The target is a CRM domain-containing protein from Thermoprotei.

Target sequence: MSSEKEFRRKLERRDVNRIMSTEKAVIRIGVKGLTEGLLNEIKRQLNARGVIKIRVLKSVREKITEEDLKEFLRKINARIISRRGYVYLVAKT

Starting nanobody, numbered sequentially along the chain: QVQLQESGGGLVAAGGSLRLSCAASGNISNISVVGWYRQAPGKERELVASITILDLTNYADSVKGRFTISRDNAKNTVYLAMASLKPEDTAVYYCAAVANRDGVFLRPKEEEYDYWGQGTQVTVSS

The predicted pose of the binder on its target:
Amino acid sequence: MSSEKEFRRKLERRDVNRIMSTEKAVIRIGVKGLTEGLLNEIKRQLNARGVIKIRVLKSVREKITEEDLKEFLRKINARIISRRGYVYLVAKT
Amino acid sequence: QVQLQESGGGLVAAGGSLRLSCAASGNISNISVVGWYRQAPGKERELVASITILDLTNYADSVKGRFTISRDNAKNTVYLAMASLKPEDTAVYYCAAVANRDGVFLRPKEEEYDYWGQGTQVTVSS
Repeated sequence: MSSEKEFRRKLERRDVNRIMSTEKAVIRIGVKGLTEGLLNEIKRQLNARGVIKIRVLKSVREKITEEDLKEFLRKINARIISRRGYVYLVAKT
Repeated sequence: QVQLQESGGGLVAAGGSLRLSCAASGNISNISVVGWYRQAPGKERELVASITILDLTNYADSVKGRFTISRDNAKNTVYLAMASLKPEDTAVYYCAAVANRDGVFLRPKEEEYDYWGQGTQVTVSS
């Protein structure tokens, strides 16, 4: 149980690269910003998928720093595990 | 349709502490961000700290580690706890609120704040 749980929480670099290059962003952050509704949707997607891609749209990139996004995700025990531009790969902590 | 009332200002010795309060009334369900600004004589008004309805907080570098913003939903009040006060913290402190149902951002521009209080004077003596 513990070993399998630890394996599920750690992604190999090869898996991260594949996910970042091939899968669509599940959640887009736009003009609505960092809302409770967005946080709840991220939580639902993480529970269903284990790891998700989040895209910060160009229109709001100057309004949301990476640190803001980190603090926001921490509210649901999630963290950024990889970044490519304004696309973030996010998993549970 | 939101009224903001600051309180808690006054004269305090350097190294001392104060807690400012910002009581909100009216149609407050639409408030998404509350910020504390300050303006010293001869200077432009500057953001001190802000807090969202999810308790995400932002602080100016000059106050980080010394000031804490928090909120009490039961009292519809936002607080600014100020510790280790310095003479350069002397200013009029303003509470401000963004009423924005469609967008919640931790760093609104000053012009995006829809409601402002009257200000409360904080004077830190050396």

Nothing here is measured in a lab: the structures are computed, and every outcome is a prediction drawn from them.

The first design makes two swaps in the binder's CDR3, leucine 106 to lysine and arginine 107 to methionine. Leu106 rests against the target's Asp68, while Arg107 forms a salt bridge with that aspartate and touches Thr65. The variant's affinity probably sinks below that of the starting nanobody, which stays the running best. The model finds no convincing way to place it. Methionine cannot form a salt bridge, a plausible cause, though the lysine may share the blame.

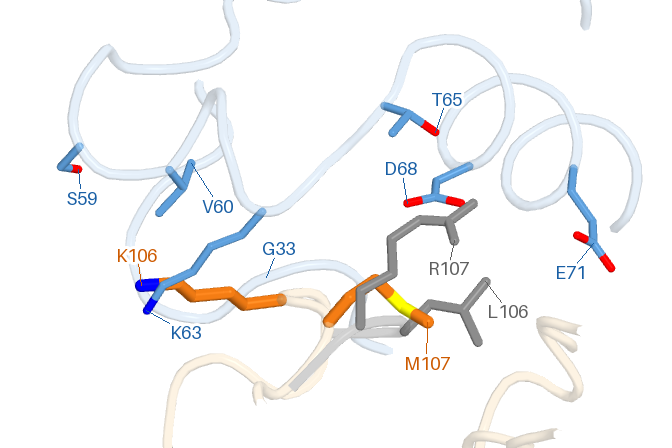
Leucine 106 to lysine and arginine 107 to methionine, laid onto the earlier pose near the target's Thr65 and Asp68, with old side chains gray, new ones orange and target residues blue. Only one of the repeated predictions is pictured each time, with dashes for its possible hydrogen bonds; the discussion ignores those that don't recur across predictions.

Next comes leucine 56 to arginine in CDR2, where the leucine lies against Glu71, Phe72 and Lys75 on a target helix. The predicted outcome is a loss of binding, and no reliable complex emerges. Arginine could in principle pair with Glu71, but it probably makes a poor substitute for a greasy side chain beside the ring of Phe72.

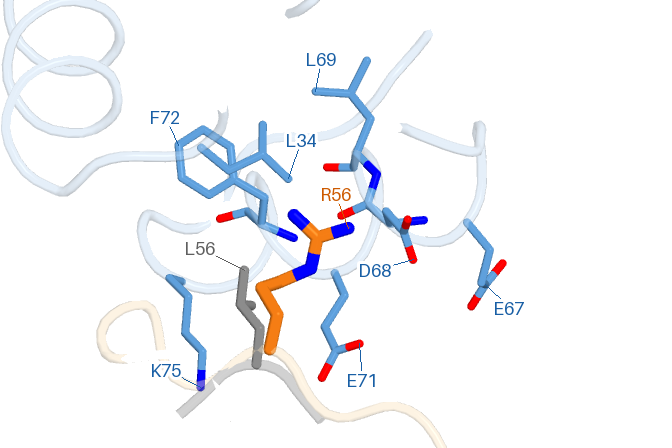
Leucine 56 to arginine, laid onto the earlier pose near the target's Glu71, Phe72 and Lys75.

Back in CDR3, arginine 101 to lysine is paired with phenylalanine 105 to tryptophan. Arg101 has no lasting contact, whereas Phe105 nestles among the target's Val31, Lys32, Gly33, Val60, Lys63 and Ile64. Predicted binding is greatly improved, and both swaps enter the running best. Trp105 gives up Lys32 but reaches Ile29, Gly30 and Leu34 of the target. Lys101 stays off the interface, and Arg107 lets go of Thr65. The larger ring is a tempting explanation, but neither swap is tested alone.

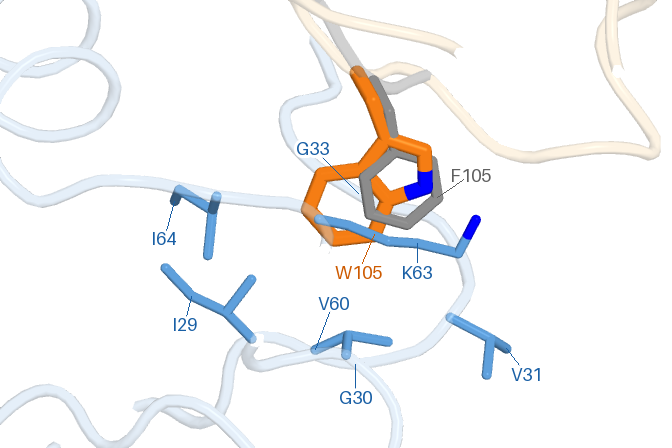
Phenylalanine 105 to tryptophan among the target's Ile29, Gly30, Val31, Gly33, Val60, Lys63 and Ile64.

The following design combines aspartate 55 to asparagine in CDR2 with arginine 107 to methionine. Asp55 only grazes the target's Lys75, and Arg107 holds its salt bridge to Asp68. Introducing the pair sharply lowers the binder's predicted affinity, leaving its position on the target uncertain. Each swap removes a charge that faces an opposite one, so either could be responsible.

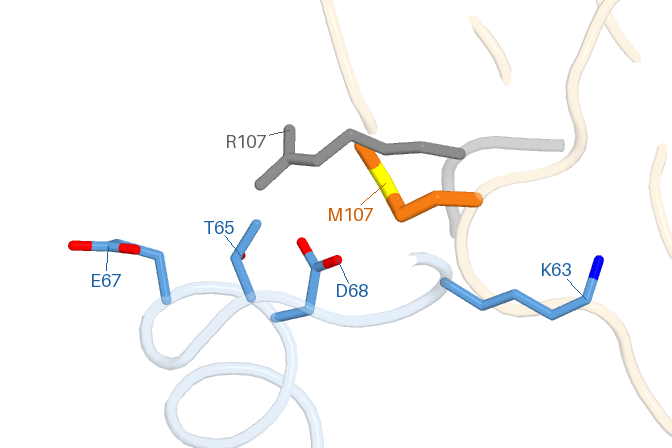
Arginine 107 to methionine, laid onto the earlier pose near the target's Thr65 and Asp68.

Glycine 103 to arginine adds a long side chain where CDR3 just brushes the target's Val31 and Lys32. Given this swap, the model would expect improved binding, and Arg103 joins the running best. The arginine sits near the target's Lys63, a meeting of like charges that does not explain the gain.

Its neighbours shift, however. The binder's Asp102 now leans on Lys32, and Trp105 hydrogen-bonds to the backbone of Val31 while losing its packing against that residue and Ile29. Leu56 trades Lys75 for Leu34. Replacing a flexible glycine may help the loop settle into a better shape.

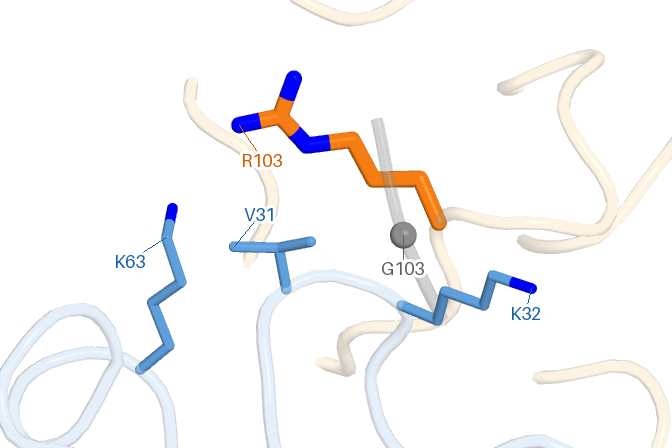
Glycine 103 to arginine beside the target's Val31, Lys32 and Lys63.

Asparagine 58 to arginine in CDR2 comes with valine 104 to isoleucine in CDR3. Asn58 makes no consistent contact. Val104 forms backbone-to-backbone hydrogen bonds with the target's Lys32 and Leu34, and packs against Leu34 and Thr35. Seemingly, this variant's affinity is much lower than that of the running best.

Arg58 gains a salt bridge to Asp68 and a hydrogen bond to the backbone of Glu67, and Trp105 packs against Val31 again. Ile104 keeps the backbone bonds but loses the packing with Leu34. Perhaps isoleucine fits badly, or Arg58 competes with Arg107 for the same aspartate. Extra contacts evidently do not guarantee a better prediction.

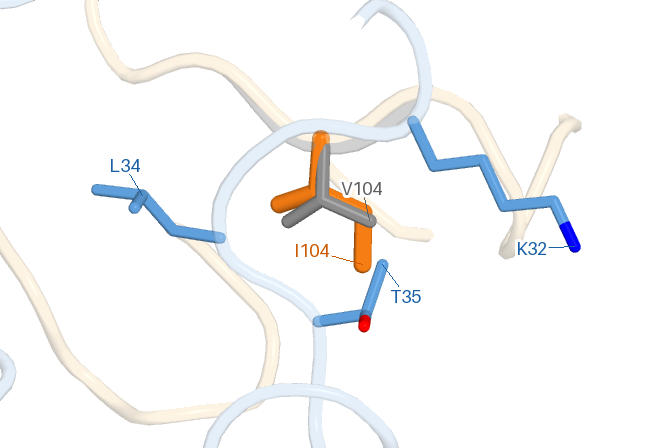
Valine 104 to isoleucine next to the target's Lys32, Leu34 and Thr35.

Another design takes leucine 56 to tryptophan and glutamate 112 to aspartate. Leu56 now sits against the target's Leu34, Glu71 and Phe72, while Glu112 in CDR3 only skims Lys63. The variant's affinity probably falls far below the running best, and the model cannot place it with confidence. Tryptophan may be too bulky for the leucine's niche, although the shorter acid at 112 could contribute.

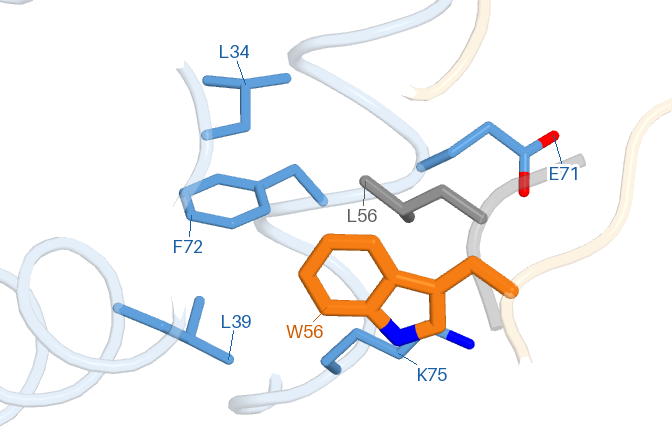
Leucine 56 to tryptophan near the target's Leu34, Glu71 and Phe72.

Leucine 56 to asparagine changes that same contact with Leu34, Glu71 and Phe72, this time alone. The expected outcome is a large loss of binding, with no dependable pose. Asparagine is close to leucine in size but polar, which suggests that this patch of the target needs a hydrophobic partner.

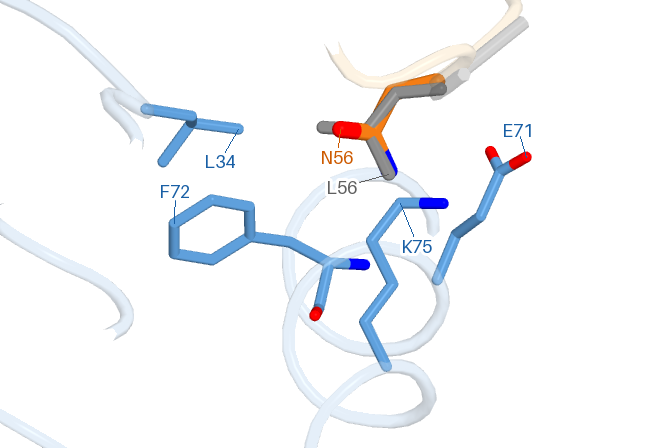
Leucine 56 to asparagine near the target's Leu34, Glu71 and Phe72.

Arginine 107 to leucine replaces the binder's salt bridge partner for Asp68. Modelled binding under this swap is severely impaired, and the nanobody finds no settled position. With nothing else changed, this is the clearest evidence that the arginine matters, most likely for its charge and reach. It also fits both earlier designs carrying methionine here.

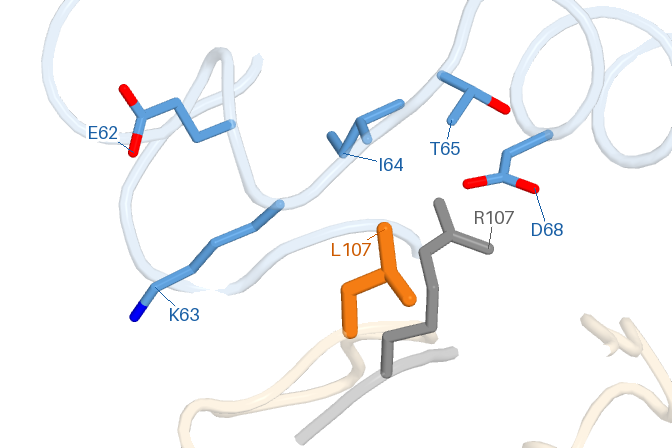
Arginine 107 to leucine near the target's Thr65 and Asp68.

Now leucine 54 to proline in CDR2 is joined by valine 104 to alanine. Leu54 packs against the target's Glu36 and Phe72, and its backbone hydrogen-bonds to Lys75. Val104 lies against Leu34 and Thr35. Introducing these swaps is predicted to lower affinity steeply.

Pro54 makes only glancing contacts, and the backbone bond to Lys75 passes to the binder's Asp55. Ala104 keeps its backbone bonds and Thr35 but no longer reaches Leu34, while Trp105 regains Val31. Thinner hydrophobic packing at both swapped positions is a reasonable guess at the cause.

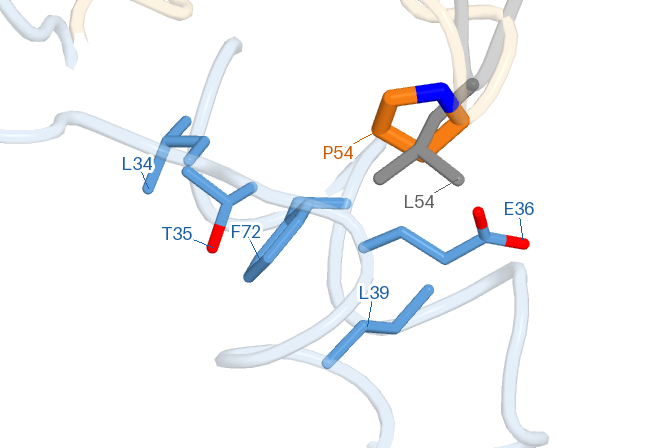
Leucine 54 to proline near the target's Leu34, Thr35, Glu36, Leu39 and Phe72.

Serine 29 to phenylalanine alters a CDR1 residue with no regular contact with the target. Given this swap, the model would expect essentially unaltered binding, so the running best keeps its serine. Phe29 does not engage the target either, which probably explains why such a big change in side chain matters so little.

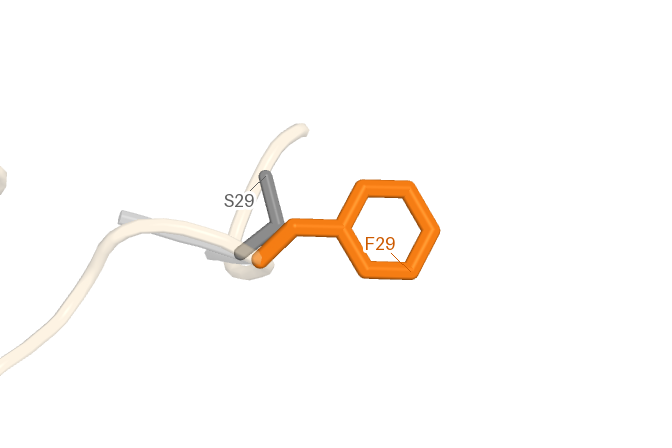
Serine 29 to phenylalanine, with no target residue close enough to be drawn.

Leucine 56 to glutamate and leucine 106 to aspartate arrive together. Leu56 covers the target's Leu34, Glu71 and Phe72, and Leu106 lightly touches Asp68. The variant's predicted affinity is far lower than that of the running best, and no trustworthy complex forms. Each new acid would face a target acid, Glu71 or Asp68, so repulsion may compound the loss of hydrophobic contact.

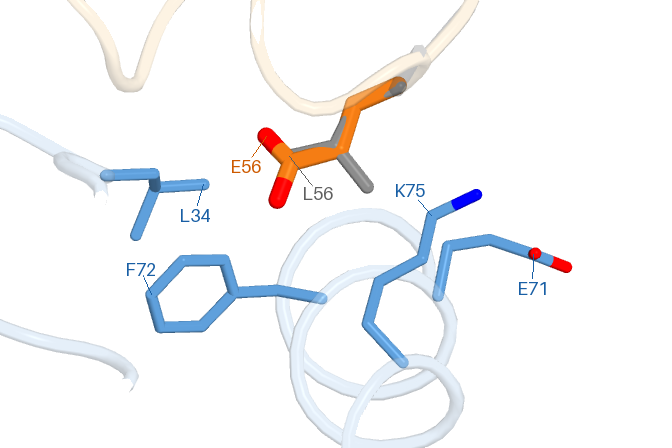
Leucine 56 to glutamate, laid onto the earlier pose near the target's Leu34, Glu71 and Phe72.

Valine 104 to tryptophan enlarges the binder residue whose backbone pairs with the target's Lys32 and Leu34. This variant's affinity probably drops well below the running best, with its pose left unresolved. A backbone held so close to the target likely leaves little room for a double ring beside Leu34 and Thr35.

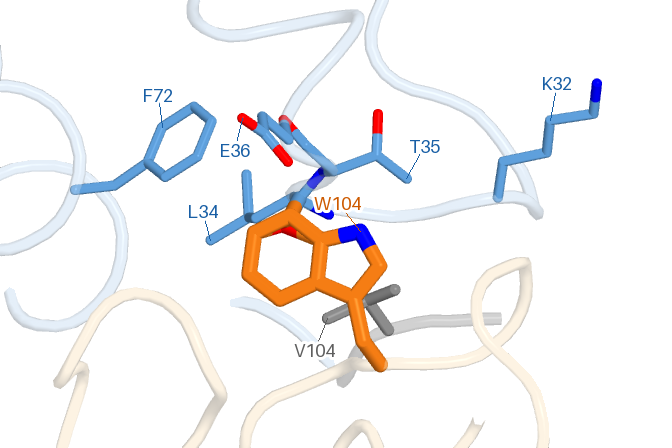
Valine 104 to tryptophan near the target's Lys32, Leu34, Thr35, Glu36 and Phe72.

The next design couples aspartate 102 to glutamine with valine 104 to threonine. Asp102 leans on the target's Lys32, and Val104 has its usual backbone bonds and packing with Leu34 and Thr35. The computed outcome is a major loss of binding. Yet Gln102 hydrogen-bonds to Lys32, Thr104 keeps all of valine's contacts, and Trp105 picks up Val31. The contacts do not account for the drop. Losing a negative charge beside a lysine could matter, as could putting a hydroxyl where a methyl was.

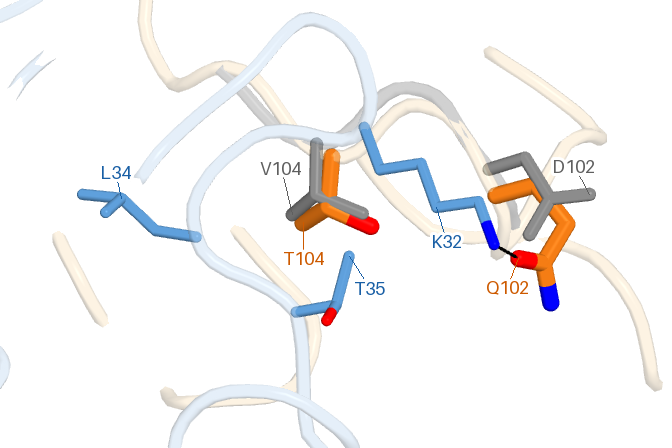
Valine 104 to threonine and aspartate 102 to glutamine beside the target's Lys32, Leu34 and Thr35.

Aspartate 55 to glycine is then combined with leucine 106 to aspartate. Both old residues sit at the fringe, Asp55 by the target's Lys75 and Leu106 by Asp68. Predicted binding is badly impaired, and the model offers no firm placement. Glycine may loosen CDR2, and Asp106 may repel Asp68 right beside Arg107's salt bridge, but the two effects cannot be separated.

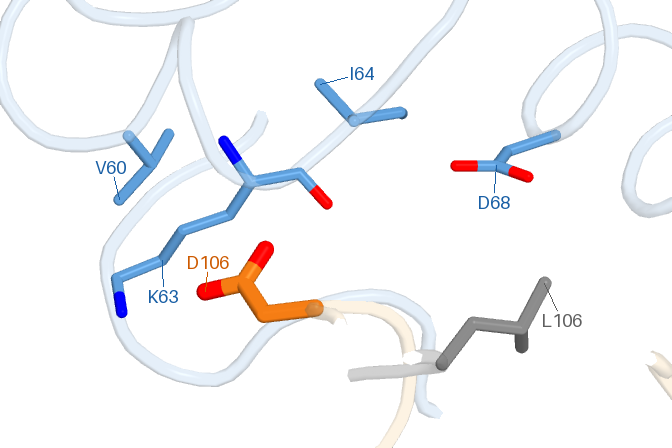
Leucine 106 to aspartate, laid onto the earlier pose near the target's Lys63 and Asp68.

Leucine 54 to glutamine accompanies arginine 103 to valine. Leu54 touches the target's Glu36, Phe72 and Lys75, while Arg103 sits close to Lys63. Introducing the two lowers the expected affinity by a wide margin. Gln54 retains only Glu36, and Val103 packs against Lys32 as Asp102 loses that contact. Uncovering Phe72 may be costly, or valine may undo the loop arrangement that came with Arg103. Removing the like-charge pairing is not enough to compensate.

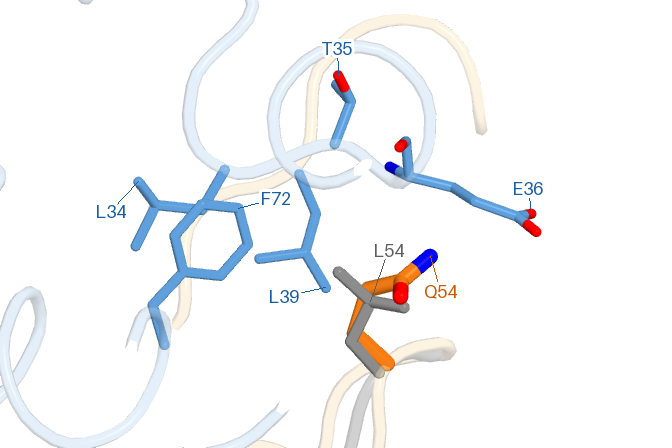
Leucine 54 to glutamine near the target's Leu34, Thr35, Glu36, Leu39 and Phe72.

Serine 29 to phenylalanine returns, now with tryptophan 105 to phenylalanine. Ser29 is away from the interface, while Trp105 hydrogen-bonds to the backbone of the target's Val31 and packs against Gly33, Val60 and Lys63. Given this pair, the model would expect improved binding, and both swaps pass into the running best.

Phe105 cannot make that hydrogen bond, but it adds packing with Val31, Lys32 and Ile64. Phe29 still makes no steady contact and had no real effect alone, so the smaller ring at 105 is the likelier source of the gain. The best ring may depend on the surrounding loop, which now carries Arg103. Alternatively, tryptophan's earlier success may have owed something to Lys101.

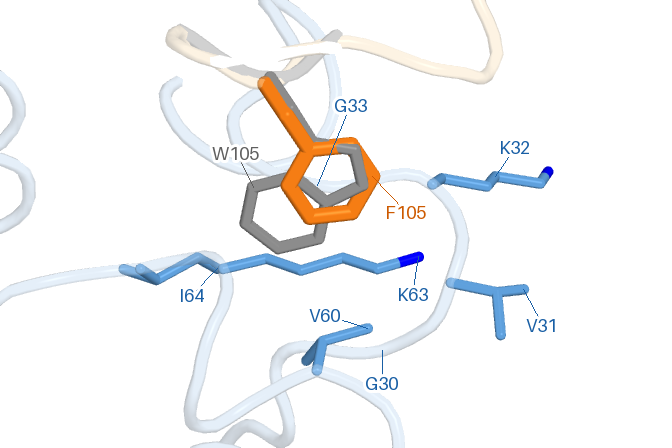
Tryptophan 105 to phenylalanine among the target's Val31, Lys32, Gly33, Val60, Lys63 and Ile64.

Valine 104 to threonine is tried with phenylalanine 105 to glycine. Val104 pairs with the backbone of the target's Lys32 and Leu34, and Phe105 fills the hollow between the Val31 loop and Val60, Lys63 and Ile64. Seemingly, the variant's affinity is far lower than that of the running best, and no credible pose remains. Glycine would leave the hollow empty, though threonine also featured in an earlier predicted loss and may contribute.

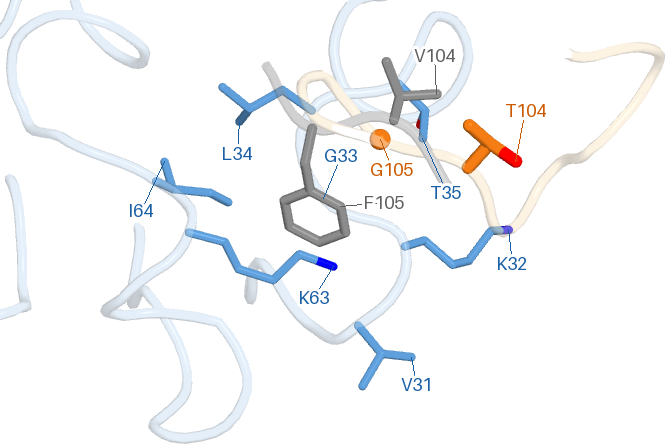
Phenylalanine 105 to glycine and valine 104 to threonine near the target's Val31, Lys32, Leu34, Thr35, Lys63 and Ile64.

The best design overall carries serine 29 to phenylalanine, arginine 101 to lysine and glycine 103 to arginine, with position 105 back at its original phenylalanine. Its interface is modelled with confidence, and it is predicted to bind far better than the starting nanobody.

Final sequence: QVQLQESGGGLVAAGGSLRLSCAASGNIFNISVVGWYRQAPGKERELVASITILDLTNYADSVKGRFTISRDNAKNTVYLAMASLKPEDTAVYYCAAVANKDRVFLRPKEEEYDYWGQGTQVTVSS

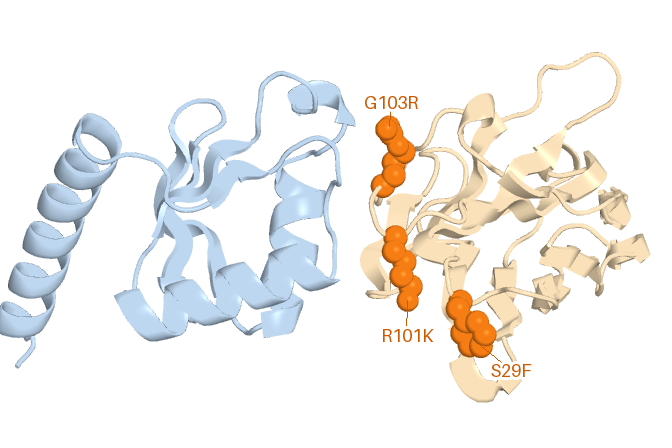
The whole final complex, with the target pale blue, the binder pale orange and the side chains that differ from the start as orange spheres.

Against this target, the predictions favor an interface carried by CDR3 and CDR2. In CDR3, they favor a compact, hydrophobic valine at 104, its backbone paired with the target's Lys32 and Leu34. Position 105 wants an aromatic ring against Val31, Val60 and Ile64, with phenylalanine preferred in the final loop. Arginine at 107 supplies the salt bridge to Asp68. Arginine also beats glycine at 103, perhaps by shaping the loop. In CDR2, leucines at 54 and 56 cover the target's Phe72, with Leu56 also reaching Leu34.

The predictions disfavor polar, charged or oversized side chains at binder position 56, bulk at 104 and an uncharged residue at 107. On weaker evidence from paired swaps, they also argue against an acid at 106, emptying position 105, and replacing Leu54, Asp55 or Asp102. None of the three lasting swaps packs steadily against the target, so the modelled gain seems to come from supporting the contacts the nanobody already had.